The target is the bifunctional (p)ppGpp synthase/hydrolase RelA from Mycobacterium tuberculosis.

Target sequence: MRSQPDRTVDVTWAPTGQSVFLVNIQVEALDRARLLSDVTRTLSDQHVNILSAAVHTTRDRIAYSRFTFEMADPSHLDSVLQSVRGISGVYDVYRVTNL

Starting nanobody, numbered sequentially like the target: QVQLVESGGGLVQAGGSLRLSCAASGFLVSKYMMHWYRQAPGKEREWVAAITSRSGKTHYADSVKGRFTISRDNAKNTVYLQMNSLKPEDTAVYYCNVKIMTLSGGLDTYWGQGTQVTVSS

A model of the two together, with the target as the first chain:
Amino acid sequence: MRSQPDRTVDVTWAPTGQSVFLVNIQVEALDRARLLSDVTRTLSDQHVNILSAAVHTTRDRIAYSRFTFEMADPSHLDSVLQSVRGISGVYDVYRVTNL
Amino acid sequence: QVQLVESGGGLVQAGGSLRLSCAASGFLVSKYMMHWYRQAPGKEREWVAAITSRSGKTHYADSVKGRFTISRDNAKNTVYLQMNSLKPEDTAVYYCNVKIMTLSGGLDTYWGQGTQVTVSS
């Protein structure tokens, strides 16, 4: 039974569902057949919205990629990065926060 | 301006060891993936080793795995290649390399002048 103070304030936050976080990542990898498709598939399986990709491959077998995507829950980012790190040929992946 | 200067090459007998150094200026070696490449006479330049920017993990070509070790000293802004159990096939000019992705998404590539390693049998 709730006591009767001058007033009782209940604060309930409705989920806004519309909040998205913009994330830039860099992927450094050994260039091989299907590398780009493996990374994009992995990102899509993690249910992030891919906005853009810049991919540079070199004659010396190293690929540098930058992906920009949206995600609703920033706490999910570490799981996304870990999944990309598990792709054969990926040397490193990390968030780019300086532009 | 970005510069890379390799040193430590020389003549060594098979089975011997050398340590190469790459002194960097104009950027921090801790912020970028750093590479060693080599080019033997009459052959195309080939990748040898890399050390990743953030995690510092190391990666090697199959031909040098177990014999070569890439490392860095962030305080000296220098990358190293320790080469053990050298073989005549390791004879080459060794190059330090960094690739820097620009804000526009382009990729700028920088090379050192190279240092000669000669392994005699």
């Amino acid at each position: 039974m709730r006591s009767q103070p001058d007033r009782t304030v209940d604060v309930t936050w409705a989920p806004t569902g519309q909040s998205v976080f913009l994330v830039n990542i860099q992927v450094e990898a050994l260039d091989r057949a299907r590398l780009l498709s493996d990374v994009t598939r992995t990102l899509s399986d993690q249910h992030v919205n891919i906005l853009s990709a810049a991919v540079h491959t070199t004659r010396d077998r190293i690929a540098y990629s930058r992906f920009t995507f949206e995600m609703a829950d920033p706490s999910h980012l570490d799981s996304v990065l870990q999944s990309v790190r598990g792709i054969s040929g990926v040397y490193d992946v990390y968030r780019v926060t300086n532009l | 301006q970005v510069q890379l200067v390799e040193s430590g090459g020389g003549l060594v007998q098979a089975g011997g060891s050398l340590r190469l150094s790459c002194a960097a200026s104009g950027f921090l070696v801790s912020k970028y993936m750093m590479h060693w490449y080599r080019q033997a006479p009459g052959k195309e330049r080939e990748w040898v080793a890399a050390i990743t920017s953030r995690s510092g993990k190391t990666h090697y070509a199959d031909s040098v795995k177990g014999r070569f070790t890439i490392s860095r000293d962030n305080a000296k802004n220098t990358v190293y290649l320790q080469m053990n159990s050298l073989k005549p096939e390791d004879t080459a000019v060794y190059y330090c390399n960094v690739k820097i992705m620009t804000l526009s998404g382009g990729l700028d590539t920088y090379w050192g002048q190279g240092t000669q390693v000669t392994v005699s049998s």

However plausible they look, all structures and binding effects here are computed, not measured.

Would you expect K99F/L103Y to destabilise the complex? The binder's Lys99 and Leu103 lie in CDR3, with unknown contacts because the starting design has no reliable pose.

Prediction: No, stability likely stays about the same. Two aromatic rings leave the pose unresolved, and the starting design remains the reference.

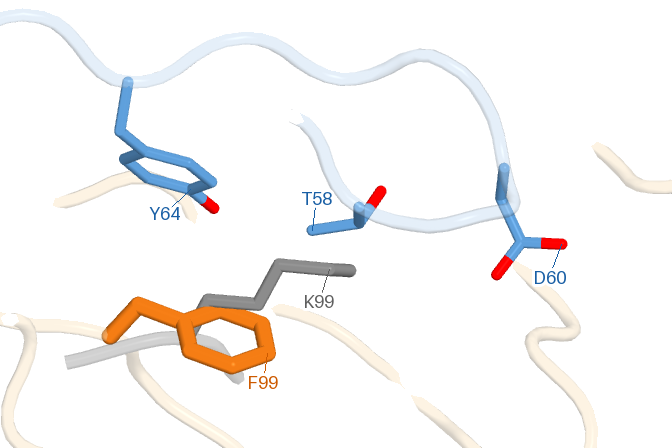
K99F near target Thr58, Asp60 and Tyr64, with the old side chain gray, the new one orange and target residues blue. In every panel, a dashed line is a polar contact in that particular model; a bond that most other predictions lack is treated as absent in the text.

Can you tell me if T102A compromises binding? The binder's Thr102, also in CDR3, has no known partner at this step.

Prediction: Yes, binding is likely compromised. The pose stays uncertain, so contacts cannot explain why.

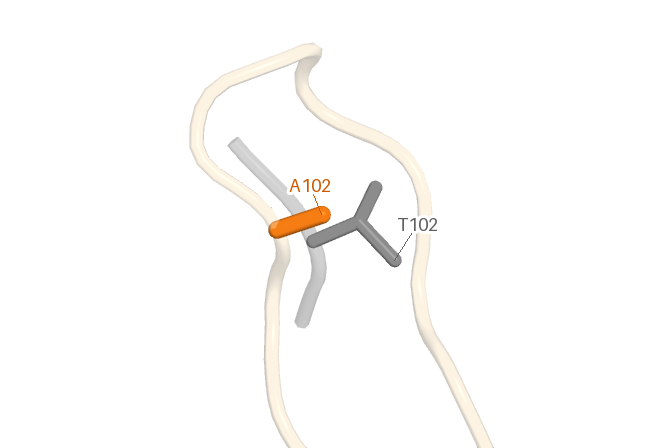
T102A, with no target residue close enough to draw.

If we swap in K99Y/L103Y, does the binder hold on any differently? These are the two unplaced CDR3 residues from the first step.

Prediction: Yes, it likely holds on better, and this becomes the reference. A pose emerges, with Tyr99 against target Thr58 and Tyr64, and Tyr103 grazing target Arg66 and Asn98. Only a hydroxyl separates this variant from K99F/L103Y, so a polar ring tip at 99 seems useful.

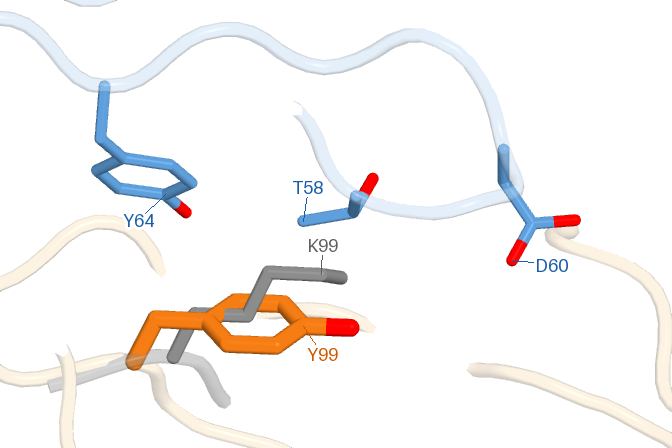
K99Y near target Thr58, Asp60 and Tyr64.

Should L107M destabilise the complex? Leu107 in CDR3 rests on target His56 and Tyr64.

Prediction: Yes, the complex is likely destabilised. The pose becomes uncertain; branched leucine may fit these rings better than flexible methionine.

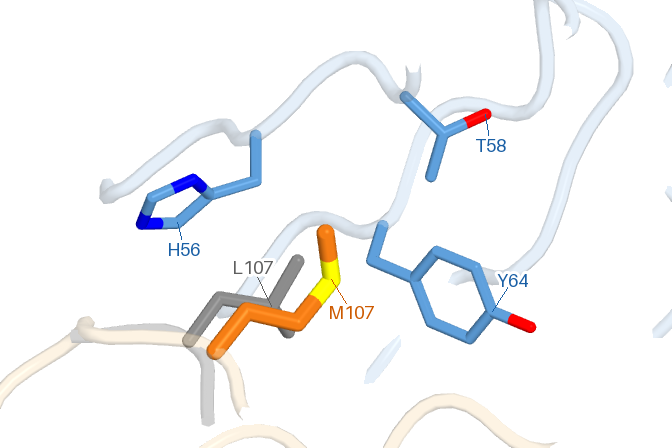
L107M near target His56, Thr58 and Tyr64.

Does T52V/R54L compromise binding? In CDR2, Thr52 contacts target Tyr91 and Asp92. Arg54 lies against target Asp92 and Tyr94, and its backbone hydrogen-bonds to that aspartate.

Prediction: Yes, binding is likely severely compromised. No dependable pose remains. Removing a hydroxyl and a positive charge beside an acidic residue may be costly, though either mutation could dominate.

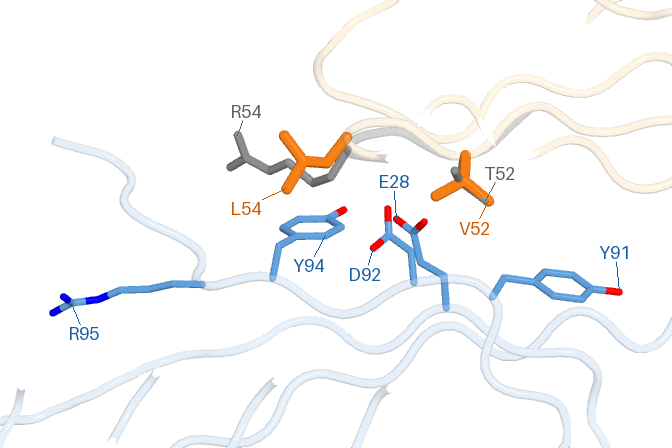
T52V/R54L laid onto the earlier pose, near target Glu28, Tyr91, Asp92 and Tyr94.

With M33Y/K57V, does the binder's hold change? Met33 in CDR1 meets target Glu28 and Tyr91, while Lys57 in CDR2 has no consistent partner.

Prediction: Yes, it likely loses much of its hold. The model cannot place it confidently. Tyrosine may crowd methionine's space, but the valine could also contribute.

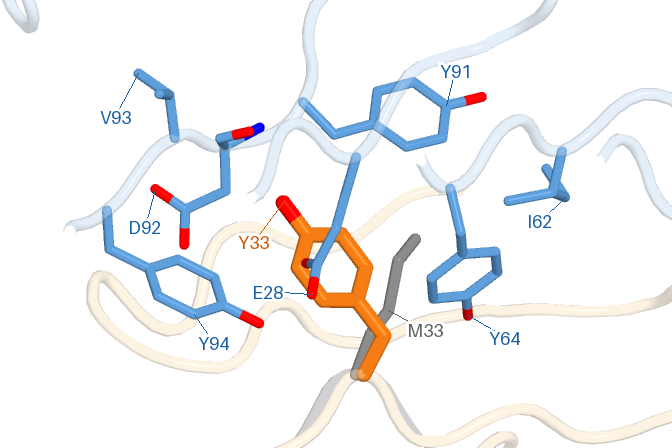
M33Y laid onto the earlier pose, near target Glu28, Tyr64 and Tyr91.

Would you expect M101H/G105E to destabilise the complex? In CDR3, Met101 lies across target Tyr64, Ser65 and Arg66, and the Gly105 backbone hydrogen-bonds to target His56.

Prediction: Yes, the complex is likely greatly destabilised. The pose is no longer trustworthy. A rigid polar ring may replace methionine poorly, or glutamate may hinder the loop's close approach.

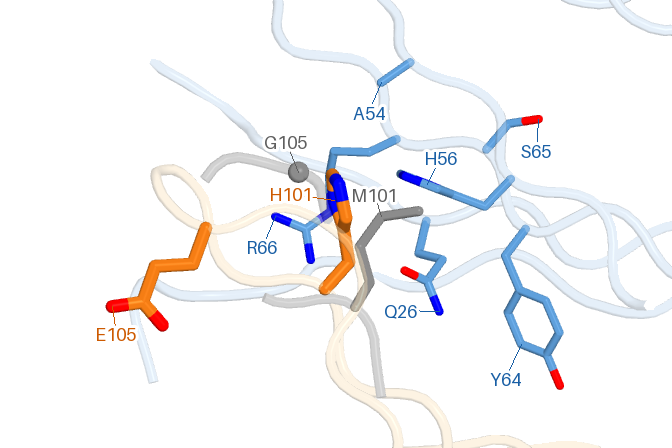
M101H/G105E near target His56, Tyr64, Ser65 and Arg66.

Can you tell me if Y99K compromises binding? It restores the original lysine where the binder's Tyr99 meets target Thr58 and Tyr64.

Prediction: Yes, binding is likely weaker. Lysine reaches the same two residues, but a flat ring probably covers them better. With Tyr103 unchanged, this step isolates a benefit from Tyr99.

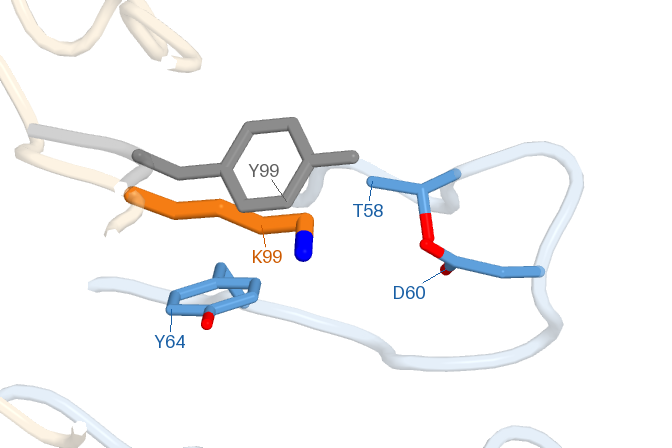
Y99K near target Thr58, Asp60 and Tyr64.

If we swap in S55L/G105A, does the binder hold on differently? Ser55 in CDR2 just brushes target Asp92, and Gly105 makes its backbone bond to target His56.

Prediction: Yes, it likely loses hold. The pose becomes unreliable. Even a methyl group may disturb the loop at 105, although leucine's share is unknown.

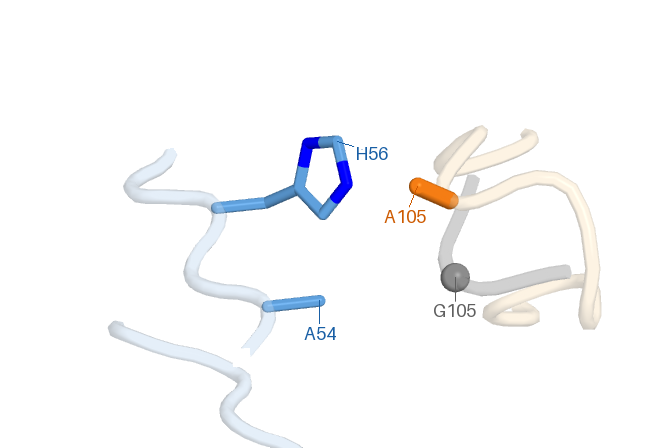
G105A near target Ala54 and His56.

Should R54T destabilise the complex? This time the binder's Arg54, lying against target Asp92 and Tyr94, changes alone.

Prediction: Yes, the complex is likely destabilised. No clear pose survives. Threonine could still offer a backbone bond, which suggests that arginine's length or charge matters.

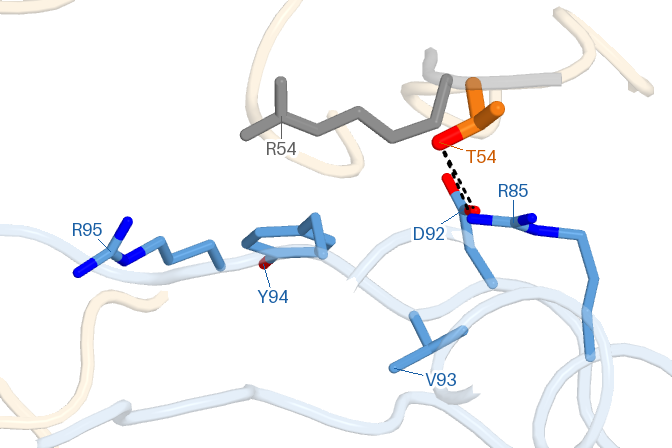
R54T near target Asp92, Tyr94 and Arg95.

Does S55K compromise binding? The binder's Ser55 has only its glancing contact with target Asp92.

Prediction: Yes, binding is likely compromised. The pose turns doubtful, and contacts offer no explanation. A positive charge near the aspartate is apparently not enough.

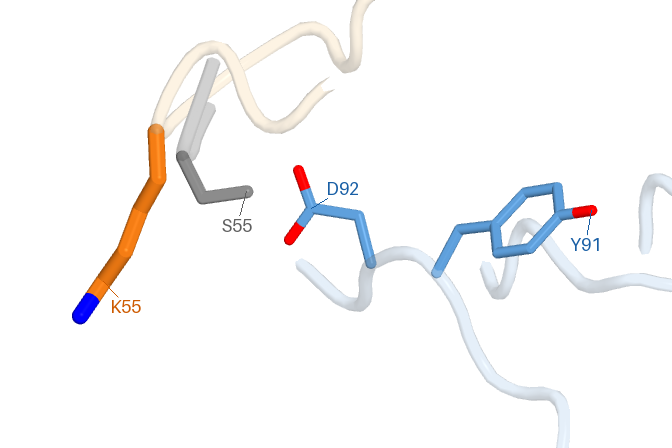
S55K laid onto the earlier pose, near target Tyr91 and Asp92.

With H35D/S55E, does the binder's hold change? His35 in CDR1 sits against target Ile62 and hydrogen-bonds to target Tyr64, while Ser55 borders target Asp92.

Prediction: Yes, it likely holds far less well. No convincing pose is found. Aspartate may lose histidine's packing, and glutamate may repel target Asp92; the two effects cannot be separated.

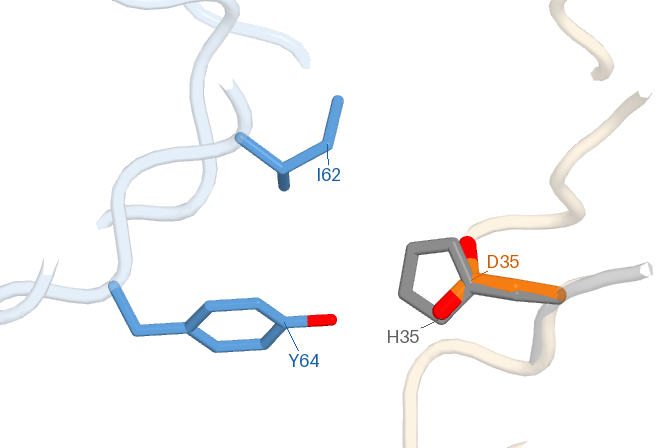
H35D laid onto the earlier pose, near target Ile62 and Tyr64.

Would you expect K57S to destabilise the complex? The binder's Lys57 makes no lasting target contact.

Prediction: No, the complex is likely greatly stabilised, giving a new reference. Ser57 lightly touches target Tyr91. The binder's Met101 gains target Gln26 and Ala54, while its Met33 leaves target Tyr91. Shedding a long, charged side chain may let the whole binder settle better.

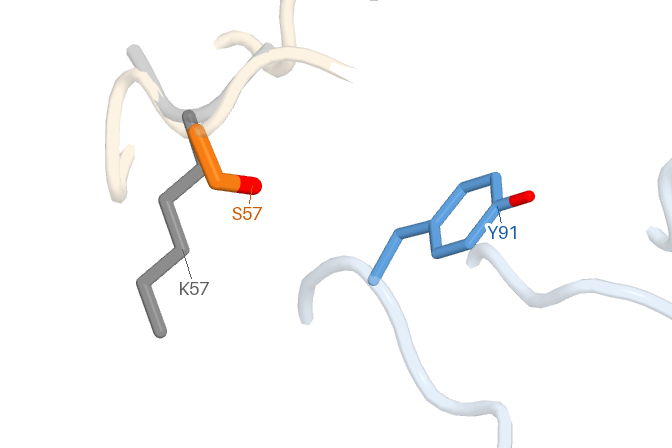
K57S near target Tyr91.

Can you tell me if S57D compromises binding? The binder's Ser57 sits just within reach of target Tyr91.

Prediction: Yes, binding is likely compromised. Asp57 finds no steady partner, and the binder's Ser55 loses a backbone bond it makes to target Asp92 in the reference, though Met33 regains target Tyr91. Since serine outperforms both lysine and aspartate, small and neutral seems to suit this spot.

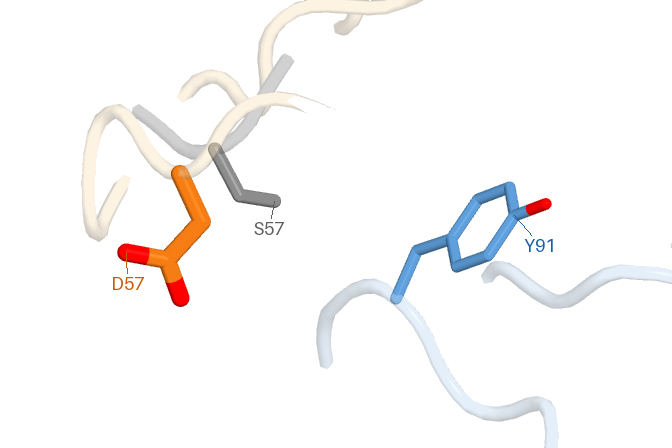
S57D near target Tyr91.

If we swap in M101F, does the binder hold on differently? Its Met101 now spans target Gln26, Ala54, Tyr64, Ser65 and Arg66.

Prediction: Yes, it likely loses much of its hold. The pose becomes uncertain. Phenylalanine is also hydrophobic, so shape probably matters: methionine can bend where a ring, perhaps including the earlier histidine, cannot.

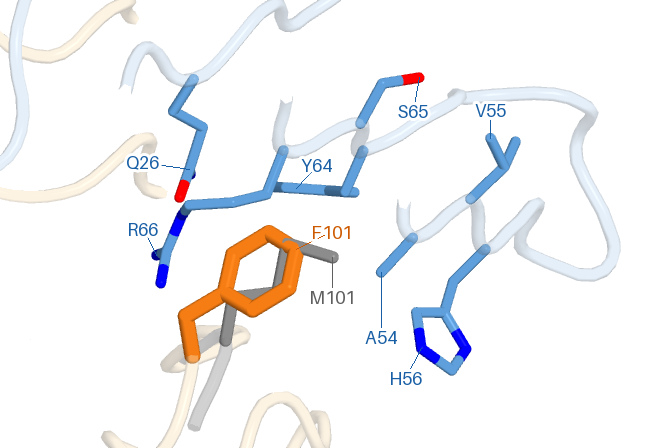
M101F laid onto the earlier pose, near target Gln26, Ala54, Tyr64, Ser65 and Arg66.

Should S55W destabilise the complex? The binder's Ser55 contacts target Asp92 through a backbone hydrogen bond.

Prediction: No, the complex is likely stabilised, and this becomes the reference. Trp55 spreads over target Arg85, Val90, Tyr91, Asp92 and Val93, and the binder's Ser53 gains a backbone bond to that aspartate. The broad indole may cover a surface that leucine, lysine and glutamate cannot, though those were tried before K57S.

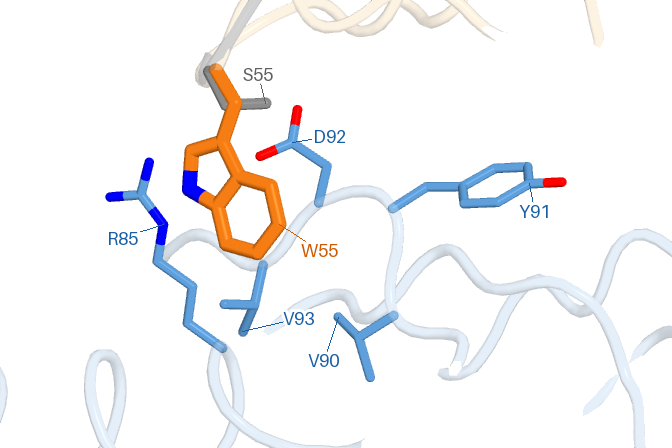
S55W near target Arg85, Val90, Tyr91, Asp92 and Val93.

Does T102P/G106E compromise binding? In CDR3, the Thr102 backbone hydrogen-bonds to target Arg66, and Gly106 skims target His56.

Prediction: Yes, binding is likely compromised. Pro102 and Glu106 only graze those respective partners. The binder's Met101 picks up a backbone bond to target Arg66 but loses target Gln26, Ala54 and Ser65. Proline is rigid and lacks a backbone NH, so it may reshape the loop, as could replacing glycine.

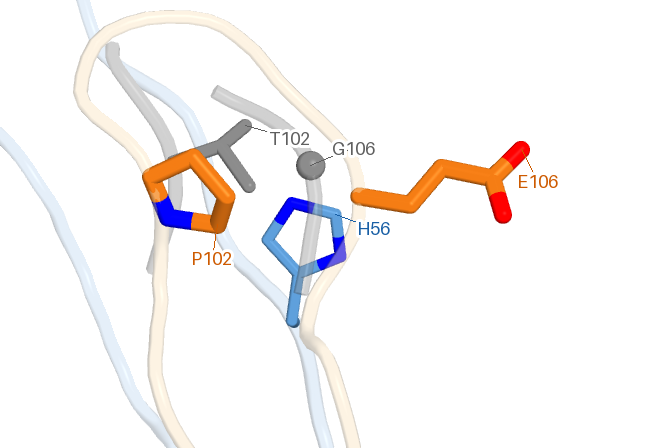
T102P/G106E near target His56.

With R54H/Y103W, does the binder's hold change? Its Arg54 engages target Asp92 and Tyr94, and its Tyr103 now rests on target Leu99.

Prediction: Yes, it likely loses hold. His54 keeps the backbone bond and the contact with target Tyr94 but stops packing against target Asp92. Trp103 shifts to target Val96 and Asn98, and Trp55 gains a backbone bond to target Asp92. Losing arginine fits the earlier results at 54, but the larger ring at 103 may also be responsible.

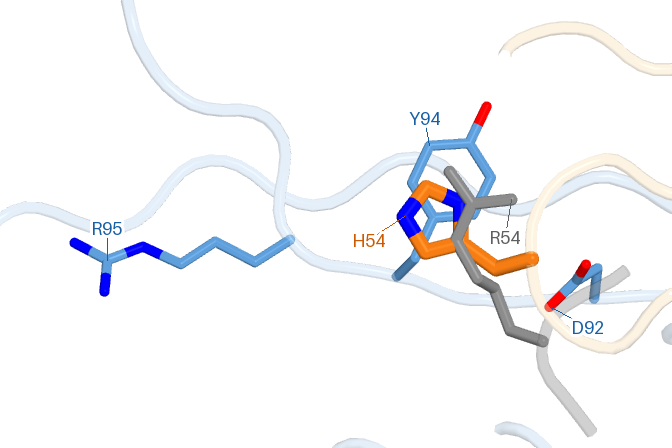
R54H near target Asp92, Tyr94 and Arg95.

The best design carries S55W/K57S/K99Y/L103Y. It has a confident modelled interface and is predicted to bind far better than the start.

Final sequence: QVQLVESGGGLVQAGGSLRLSCAASGFLVSKYMMHWYRQAPGKEREWVAAITSRWGSTHYADSVKGRFTISRDNAKNTVYLQMNSLKPEDTAVYYCNVYIMTYSGGLDTYWGQGTQVTVSS

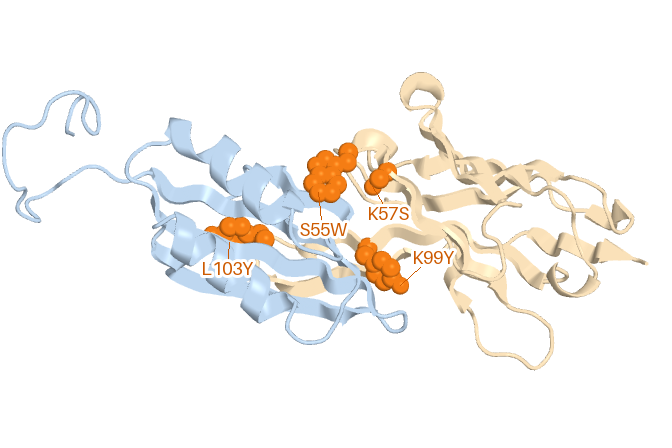
The final complex, with the target pale blue, the binder pale orange and the mutated side chains as orange spheres.

The predictions favor a binder that covers two patches on RelA. Around target Tyr91 and Asp92, CDR2 supplies backbone hydrogen bonds from Ser53 and Arg54, packing from Thr52 and His59, a long positive side chain at 54 and a broad aromatic one at 55. Position 57 does best small and neutral, and its serine ends up hydrogen-bonded to the backbone of target Tyr91.

Around target Tyr64, the predictions favor tyrosine at binder position 99, flexible methionine at 101 and branched leucine at 107, supported by Met33 and His35. The binder's Thr102 and Gly105 make backbone bonds to target Arg66 and His56. At the edges, its Tyr103 meets target Leu99, and framework Tyr37 and Trp47 meet target Asp60.

The models discourage charge at binder positions 55 and 57, rings at 101 and shorter side chains at 54. Replacing the CDR3 glycines, Met33, His35 or Thr52 also looks risky, although that evidence comes only from paired mutations.